# Mutating a minibinder against a Tir chaperone family protein

The target was a bacterial protein of the Tir chaperone family. Its site lay mostly across β-strands, where Val45, Leu47 and Leu49 offered a hydrophobic surface among polar residues such as Tyr25, Glu27, Arg92 and His94. His43 sat in a loop, and Asp85 and Arg86 in a helix.

Target sequence: MVNDYLRRFASASELDVSPLDEDGYAEVSRGSAKVGVNVLEEHGVLLLLSRIMDVPKEEREGFYRRLLELNFLVTSDAAFAIDRDRDAVYLRAHRRLSGLDYEEFEDLLGKVAEVADEWDDRLAELFPRD

Starting binder, 63 residues in three helices: MSEFAKFALDLVYKYRDDMSKENFDYVIKQIEENSSPEHDDIIIDVLYIIAIIMQDKREKKRN

Co-folded model of the target and the binder:
């Protein structure tokens, strides 16, 4: 199922898409962004994950506020989130495979790739690392 | 415990050396407290930590 959806997505989107490997992992590249596609097929779960940037050392409150504002306006069913172990921002989304059709898959993966590509560089410009 | 919760628990233990103690303790607690099948959606949220670890390991292999 997901391997077929990835092939259709690659054909429709012009993005660089790796095929699903034997561990259930694929990558989609859009500009600077890479989106990890993690398929837990035996358990019916799709996880999308894209690393955006490290949390900056300065202006951290403004940075967190901007992430929350983006989650309200631009991420749709995805969300920016911070992994505390890495102190890094990821854009993430998941779905159950049950009931997932191609249009929902395309919309979700396309949105995650689009938002990650737009905001990885823009956030770094607004909140430069030293 | 649901089959999904058992699967998640096994993964967390497999990758426990790749997590902080704080994340490991939190994730184990979440899985154990939400081990019924009606709570499987809550357990999906903790699997993002595992997915991050797996992607990091894949990135290192490419170097």
């Amino acid at each position: 199922m997901v391997n077929d959806y990835l092939r259709r997505f690659a054909s429709a989107s012009e993005l660089d898409v790796s095929p699903l490997d034997e561990d259930g992992y694929a990558e989609v590249s859009r500009g600077s962004a890479k989106v990890g596609v993690n398929v837990l097929e035996e358990h019916g779960v799709l996880l999308l994950l894209s690393r955006i940037m490290d949390v900056p050392k300065e202006e951290r409150e403004g940075f967190y506020r901007r992430l929350l504002e983006l989650n309200f306006l631009v991420t749709s069913d995805a969300a920016f989130a911070i992994d505390r172990d890495r102190d890094a921002v990821y854009l993430r989304a998941h779905r159950r495979l049950s009931g997932l059709d191609y249009e929902e898959f395309e919309d979700l993966l396309g949105k995650v790739a689009e938002v990650a590509d737009e905001w990885d560089d823009r956030l770094a410009e607004l909140f430069p690392r030293d | 415990m649901s089959e999904f919760a058992k699967f998640a628990l096994d993964l967390v233990y497999k990758y426990r050396d790749d997590m902080s103690k704080e994340n490991f303790d939190y994730v184990i607690k979440q899985i154990e407290e939400n081990s019924s099948p009606e709570h499987d959606d809550i357990i999906i949220d903790v699997l993002y930590i595992i997915a991050i670890i797996m992607q990091d390991k894949r990135e290192k292999k490419r170097n």

All structures and binding changes here were computed predictions, not measurements. Each trial mutated the best binder so far, called the template, and was compared with it.

## Trial 1: Asn23Thr/Ala51Phe

For Asn23Thr/Ala51Phe, predicted binding went up. In binder helix 3, Ala51 had only grazed the target, whereas phenylalanine rested against target Asn38, Leu40 and Leu47, plausibly burying more hydrophobic surface. In helix 2, Thr23 kept the hydrogen bond to target Asp85 but let go of Arg84. Both mutations entered the template, their separate contributions unknown.

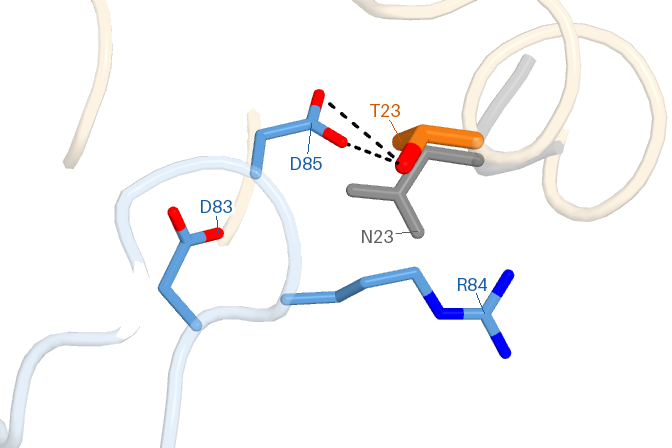
Asn23Thr near target Asp83, Arg84 and Asp85, with the old side chain gray, the new one orange and target residues blue. Only one of the repeated predictions is pictured each time, with dashes for its possible hydrogen bonds; a bond that most other predictions lack is treated as absent in the text.

## Trial 2: Phe4Pro/Tyr48Val

After Phe4Pro/Tyr48Val, the modelled binder held on far more loosely. Binder Tyr48 had spanned target Leu47, Leu49 and Arg92 through His94, hydrogen-bonding to Ala93 and His94. Valine reached only Leu47 and Arg92. Pro4 still touched target His43, but proline lacks a backbone NH and may have disturbed helix 1.

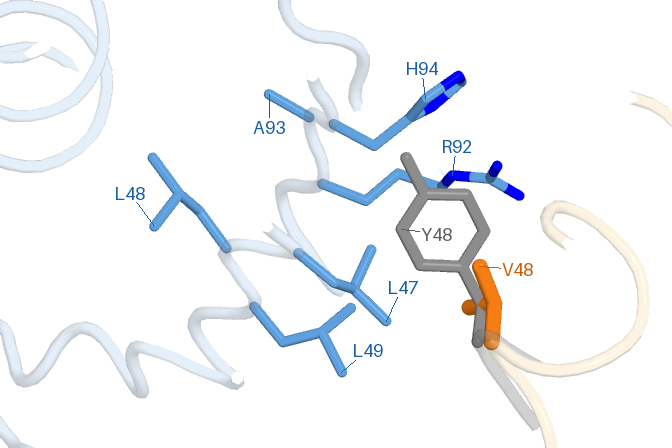
Tyr48Val beside target Leu47, Leu49, Arg92 and His94.

## Trial 3: Phe7Ala/Glu22Ala

With Phe7Ala/Glu22Ala introduced, predicted affinity fell. Phe7, in binder helix 1, had touched target Leu40 and His43, and alanine retained only His43. Binder Glu22 lost its salt bridge to target Arg84. Either loss could have mattered.

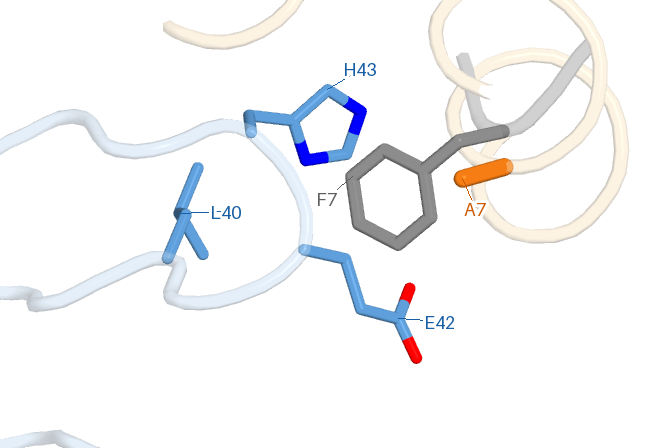
Phe7Ala near target Leu40, Glu42 and His43.

## Trial 4: Arg58Ser/Arg62Ile

Arg58Ser/Arg62Ile was predicted to bind more loosely than the template. Near the end of binder helix 3, Arg58 had leaned on target Tyr25 and Arg62 had paired with Glu27. Neither shorter replacement kept a steady contact, suggesting that reach or positive charge helped here.

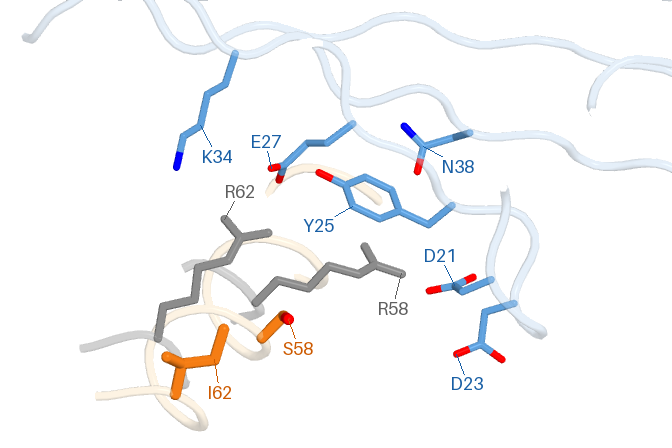
Arg58Ser/Arg62Ile near target Tyr25, Glu27 and Lys34.

## Trial 5: Thr23Asp/Ile53Thr

In the Thr23Asp/Ile53Thr variant, computed binding was weaker. Binder Thr23 had hydrogen-bonded to target Asp85. Aspartate instead formed a salt bridge with target Arg84, but sat near the like charges of Asp83 and Asp85. That repulsion may have outweighed both the bridge and a new hydrogen bond from binder Thr53 to target Arg86.

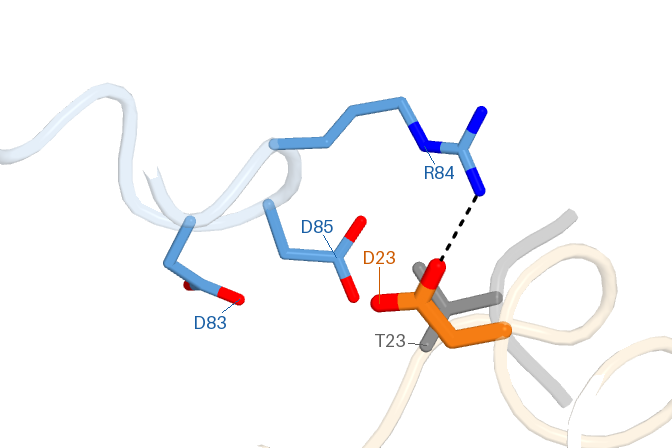
Thr23Asp beside target Asp83, Arg84 and Asp85.

## Trial 6: Phe4Tyr/Ile53Val/Glu59Asp

For Phe4Tyr/Ile53Val/Glu59Asp, predicted binding went down. Binder Tyr4 added a hydrogen bond to the backbone of target His43 and a contact with Val45, while positions 53 and 59 kept similar surroundings. Binder Gln55, however, stopped touching target Tyr25 and Leu49. The contacts singled out no one mutation.

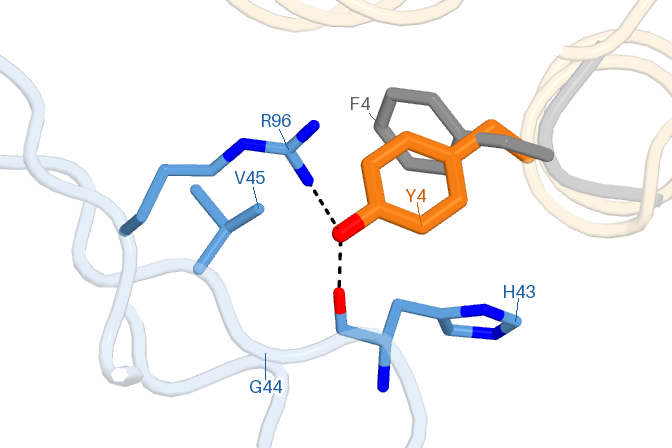
Phe4Tyr near target His43, Val45 and Arg96.

## Trial 7: Phe4Ser/Ile53Tyr/Arg58Phe

After Phe4Ser/Ile53Tyr/Arg58Phe, the predicted hold was much looser. Binder Ser4 traded nonpolar contact with target His43 for a hydrogen bond, Tyr53 only brushed the target, and Phe58 lay against target Tyr25 and Glu27. Elsewhere, binder Ser20 lost both hydrogen bonds to target Asp85, and Tyr48 left target Leu49. New salt bridges appeared too, so the binder may have shifted unfavorably.

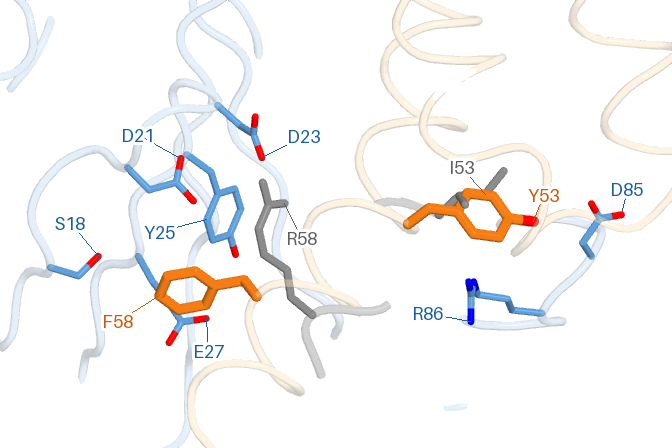
Arg58Phe and Ile53Tyr with target Tyr25, Glu27, Asp85 and Arg86.

## Trial 8: Phe4Met/Ile53Tyr

With Phe4Met/Ile53Tyr, modelled affinity fell. This time binder Tyr53 hydrogen-bonded to target Asp85 and pressed against Arg86, which isoleucine had merely skimmed. Flexible Met4, though, only grazed target His43, where phenylalanine had sat firmly. Added contacts at one position did not guarantee a gain overall.

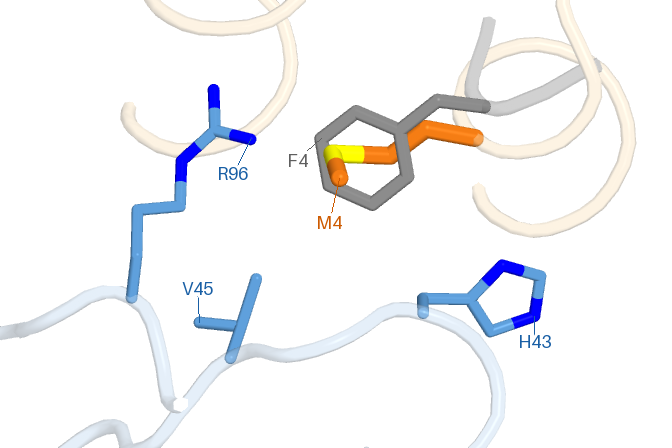
Phe4Met near target His43, Val45 and Arg96.

## Trial 9: Tyr48Arg/Ile52Glu/Arg58Gln

Tyr48Arg/Ile52Glu/Arg58Gln was predicted to bind far more loosely, and the binder could not be placed reliably. Binder Ile52 had nestled among target Leu49, Asp83, Arg86 and Tyr90. Glutamate there would put a partly buried charge beside Asp83, and binder Arg48 would face target Arg92. Both were plausible penalties, though no new contacts could be read.

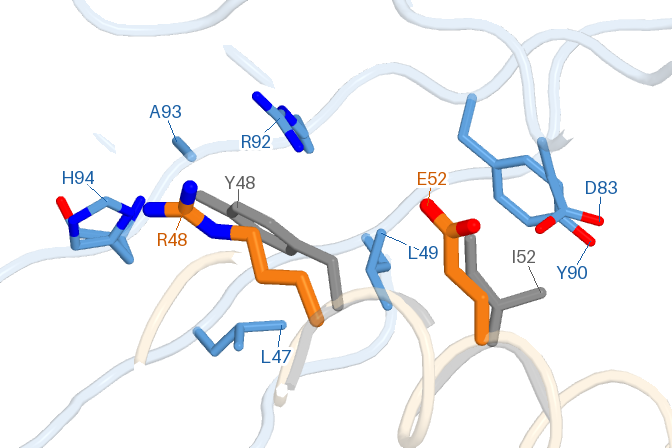
Tyr48Arg/Ile52Glu laid onto the template's pose, near target Leu49, Asp83, Tyr90 and Arg92.

## Trial 10: Asp41Glu/Ile52Val/Glu59Asp

In the Asp41Glu/Ile52Val/Glu59Asp variant, predicted binding was stronger. The longer Glu41, in binder helix 3, kept the salt bridge to target Arg96 and added a hydrogen bond to His94. Binder Val52 preserved all of isoleucine's partners, and Asp59 gained a salt bridge to target Lys34. Glu59Asp had also appeared in the weaker variant of trial 6, so it was no guarantee of improvement. All three mutations were carried forward.

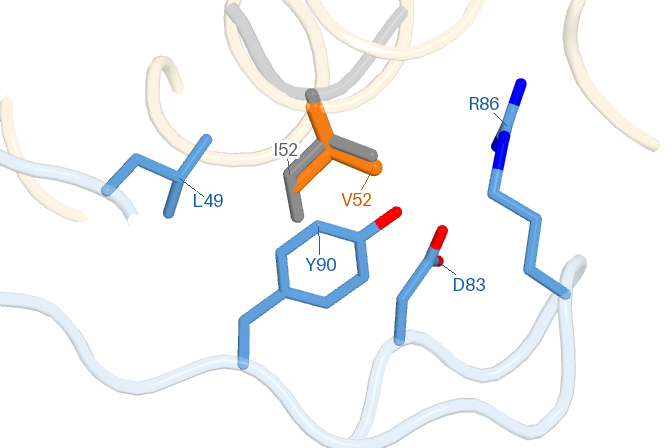
Ile52Val among target Leu49, Asp83, Arg86 and Tyr90.

## Trial 11: Phe4Tyr/Val52Asp

For Phe4Tyr/Val52Asp, predicted binding dropped steeply, with no trustworthy placement on the target. Binder Tyr4 had been compatible with a defined complex in trial 6, which pointed toward Asp52. As in trial 9, an acid had replaced a hydrophobic side chain beside target Leu49 and Asp83, probably incurring desolvation and repulsion.

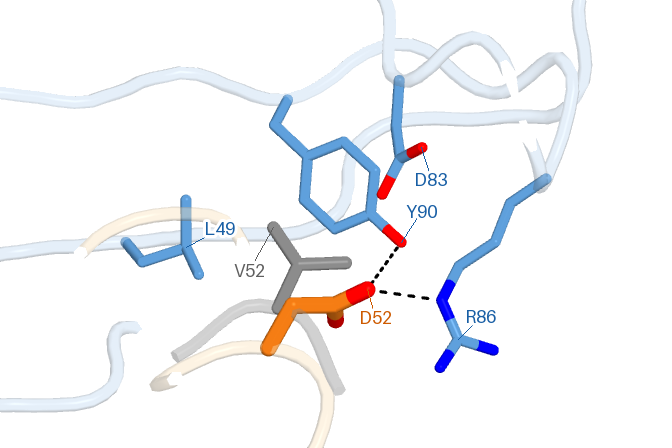
Val52Asp with target Leu49, Asp83, Arg86 and Tyr90.

## Trial 12: Phe4Leu/Ile53Val

After Phe4Leu/Ile53Val, the modelled binder held on more tightly. Binder Leu4 touched target His43 as phenylalanine had, and Val53 skimmed target Arg86 as isoleucine had. The binder even lost the salt bridge from Glu22 to target Arg84 and the hydrogen bond from Tyr48 to target Ala93, so the contacts left the gain unexplained. This variant became the template.

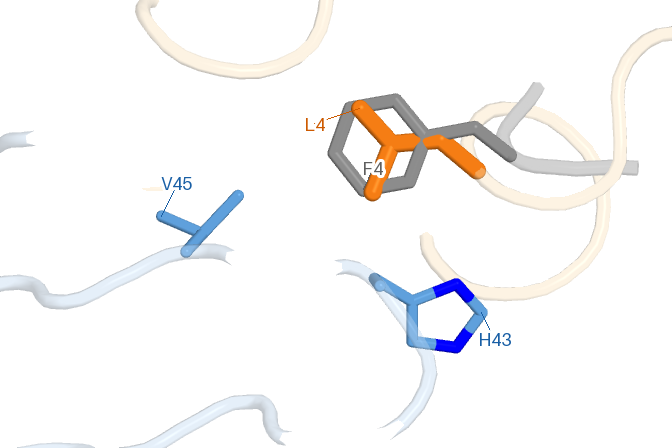
Phe4Leu beside target His43 and Val45.

## Trial 13: Lys14Glu/Ser35Pro

With Lys14Glu/Ser35Pro introduced, predicted affinity held roughly steady. Neither binder position, 14 in helix 1 or 35 in a loop, touched the target consistently before or after, which probably explained the tolerance. The template was kept.

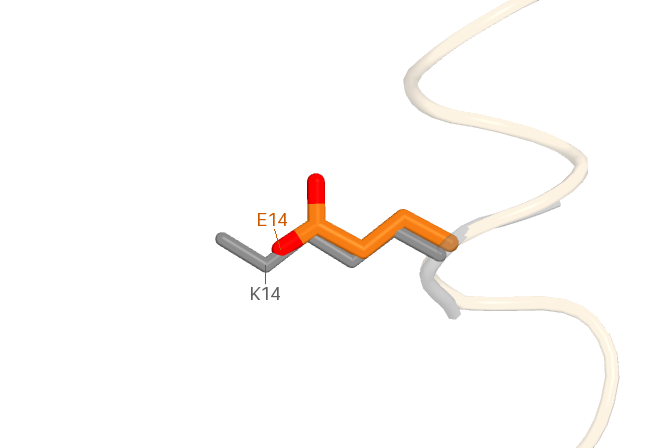
Lys14Glu, with no target residue near enough to draw.

## Trial 14: Glu3Lys/Tyr48Ile

Glu3Lys/Tyr48Ile was predicted to be about level with the template and was not adopted. Binder Ile48 lost tyrosine's hydrogen bonds and touched only target Arg92. Meanwhile, binder Lys3 hydrogen-bonded to the backbone of target Glu42 and settled against His43, and binder Asp45 paired with target Arg92. These gains may have compensated, but Tyr48 was evidently replaceable in this setting.

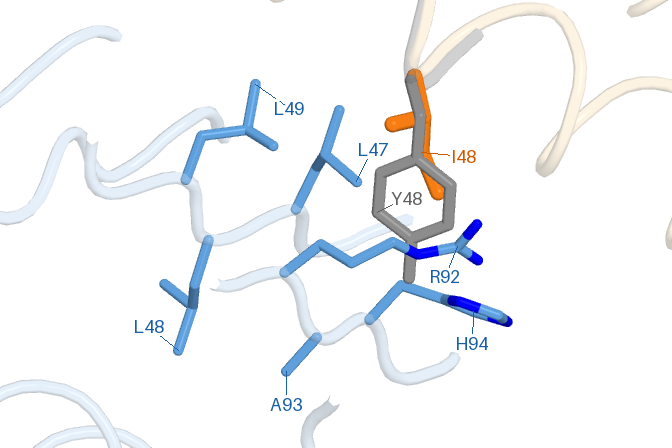
Tyr48Ile near target Leu47, Arg92 and His94.

## Trial 15: Glu3Asp/Leu4Val/Tyr48Trp

In the Glu3Asp/Leu4Val/Tyr48Trp variant, computed binding was weaker. Binder Trp48 covered more target surface, adding Leu48 and Leu49, but made no hydrogen bonds. Binder Ile44 lost contact with target His94 and Arg96, perhaps displaced by the bulkier ring. Binder positions 3 and 4 kept similar contacts, though their influence could not be excluded.

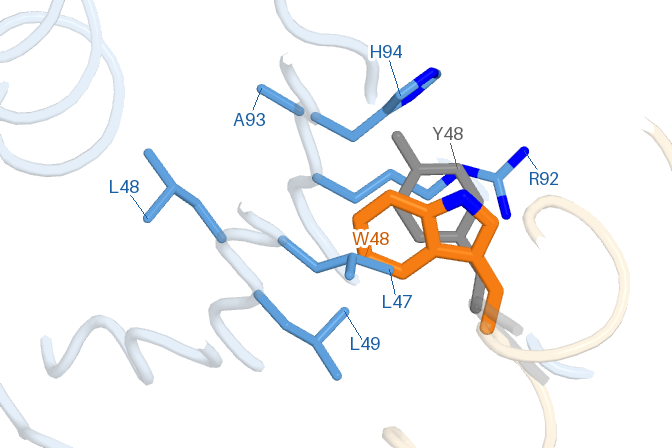
Tyr48Trp beside target Leu47 through Leu49 and Arg92 through His94.

## Trial 16: Glu3Lys/Ile50Val

For Glu3Lys/Ile50Val, predicted binding was essentially flat. Binder Lys3 again engaged target Glu42 and His43, where glutamate had only grazed His43, while binder position 50 made no lasting target contact. The extra contacts brought no evident benefit, and the template stayed.

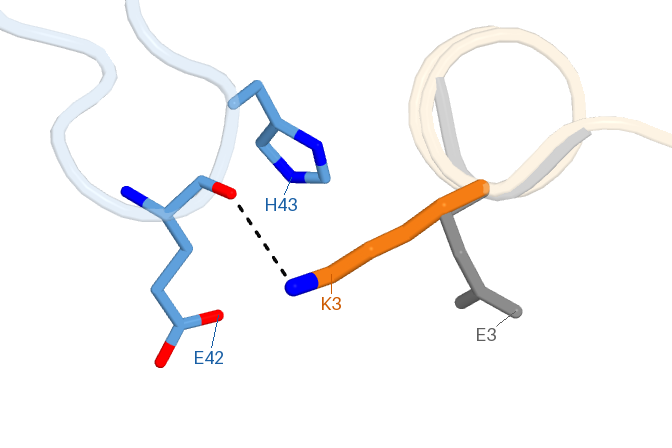
Glu3Lys near target Glu42 and His43.

## The resulting design

The best design came from trial 12 and carried Phe4Leu/Asn23Thr/Asp41Glu/Ala51Phe/Ile52Val/Ile53Val/Glu59Asp. It was predicted to bind far better than the starting binder, with a confidently modelled interface.

Final sequence: MSELAKFALDLVYKYRDDMSKETFDYVIKQIEENSSPEHDEIIIDVLYIIFVVMQDKRDKKRN

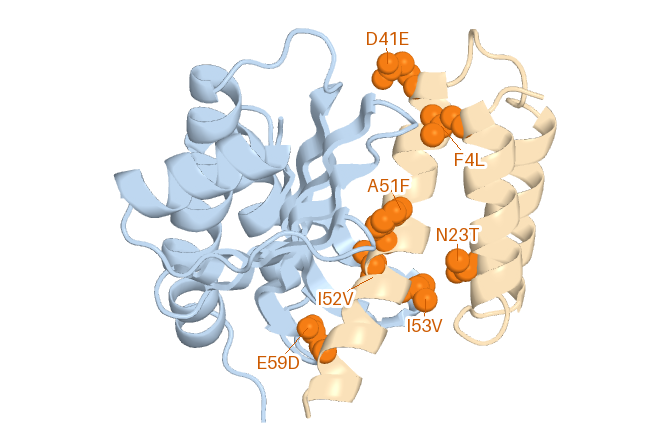
The final complex, with the target pale blue, the binder pale orange and side chains that differ from the start as orange spheres.

## What the predictions favored

Because mutations always came in groups, preferences at single positions remained inferences. The predictions favored a largely hydrophobic face on binder helix 3: Ile44 against target Val45, Phe51 over Leu40 and Leu47, and valine or isoleucine at 52 beside Leu49 and Tyr90. Binder position 48 suited tyrosine, hydrogen-bonded to target His94, although isoleucine was tolerated alongside Lys3. In helix 1, Leu4 and Phe7 supplied nonpolar contact with target His43.

Around this core, the favored design used complementary polar groups. Binder Ser20 and the neutral Thr23 hydrogen-bonded to target Asp85, and binder Arg58 lay against target Tyr25. Binder Glu41, Asp56, Asp59 and Arg62 paired with target Arg96, Arg86, Lys34 and Glu27, respectively.

The predictions argued most strongly against an acid at binder position 52. They also disfavored variants with aspartate at 23, proline or serine at 4, valine, arginine or tryptophan at 48, tyrosine at 53, alanines at 7 and 22, or both arginines removed from 58 and 62.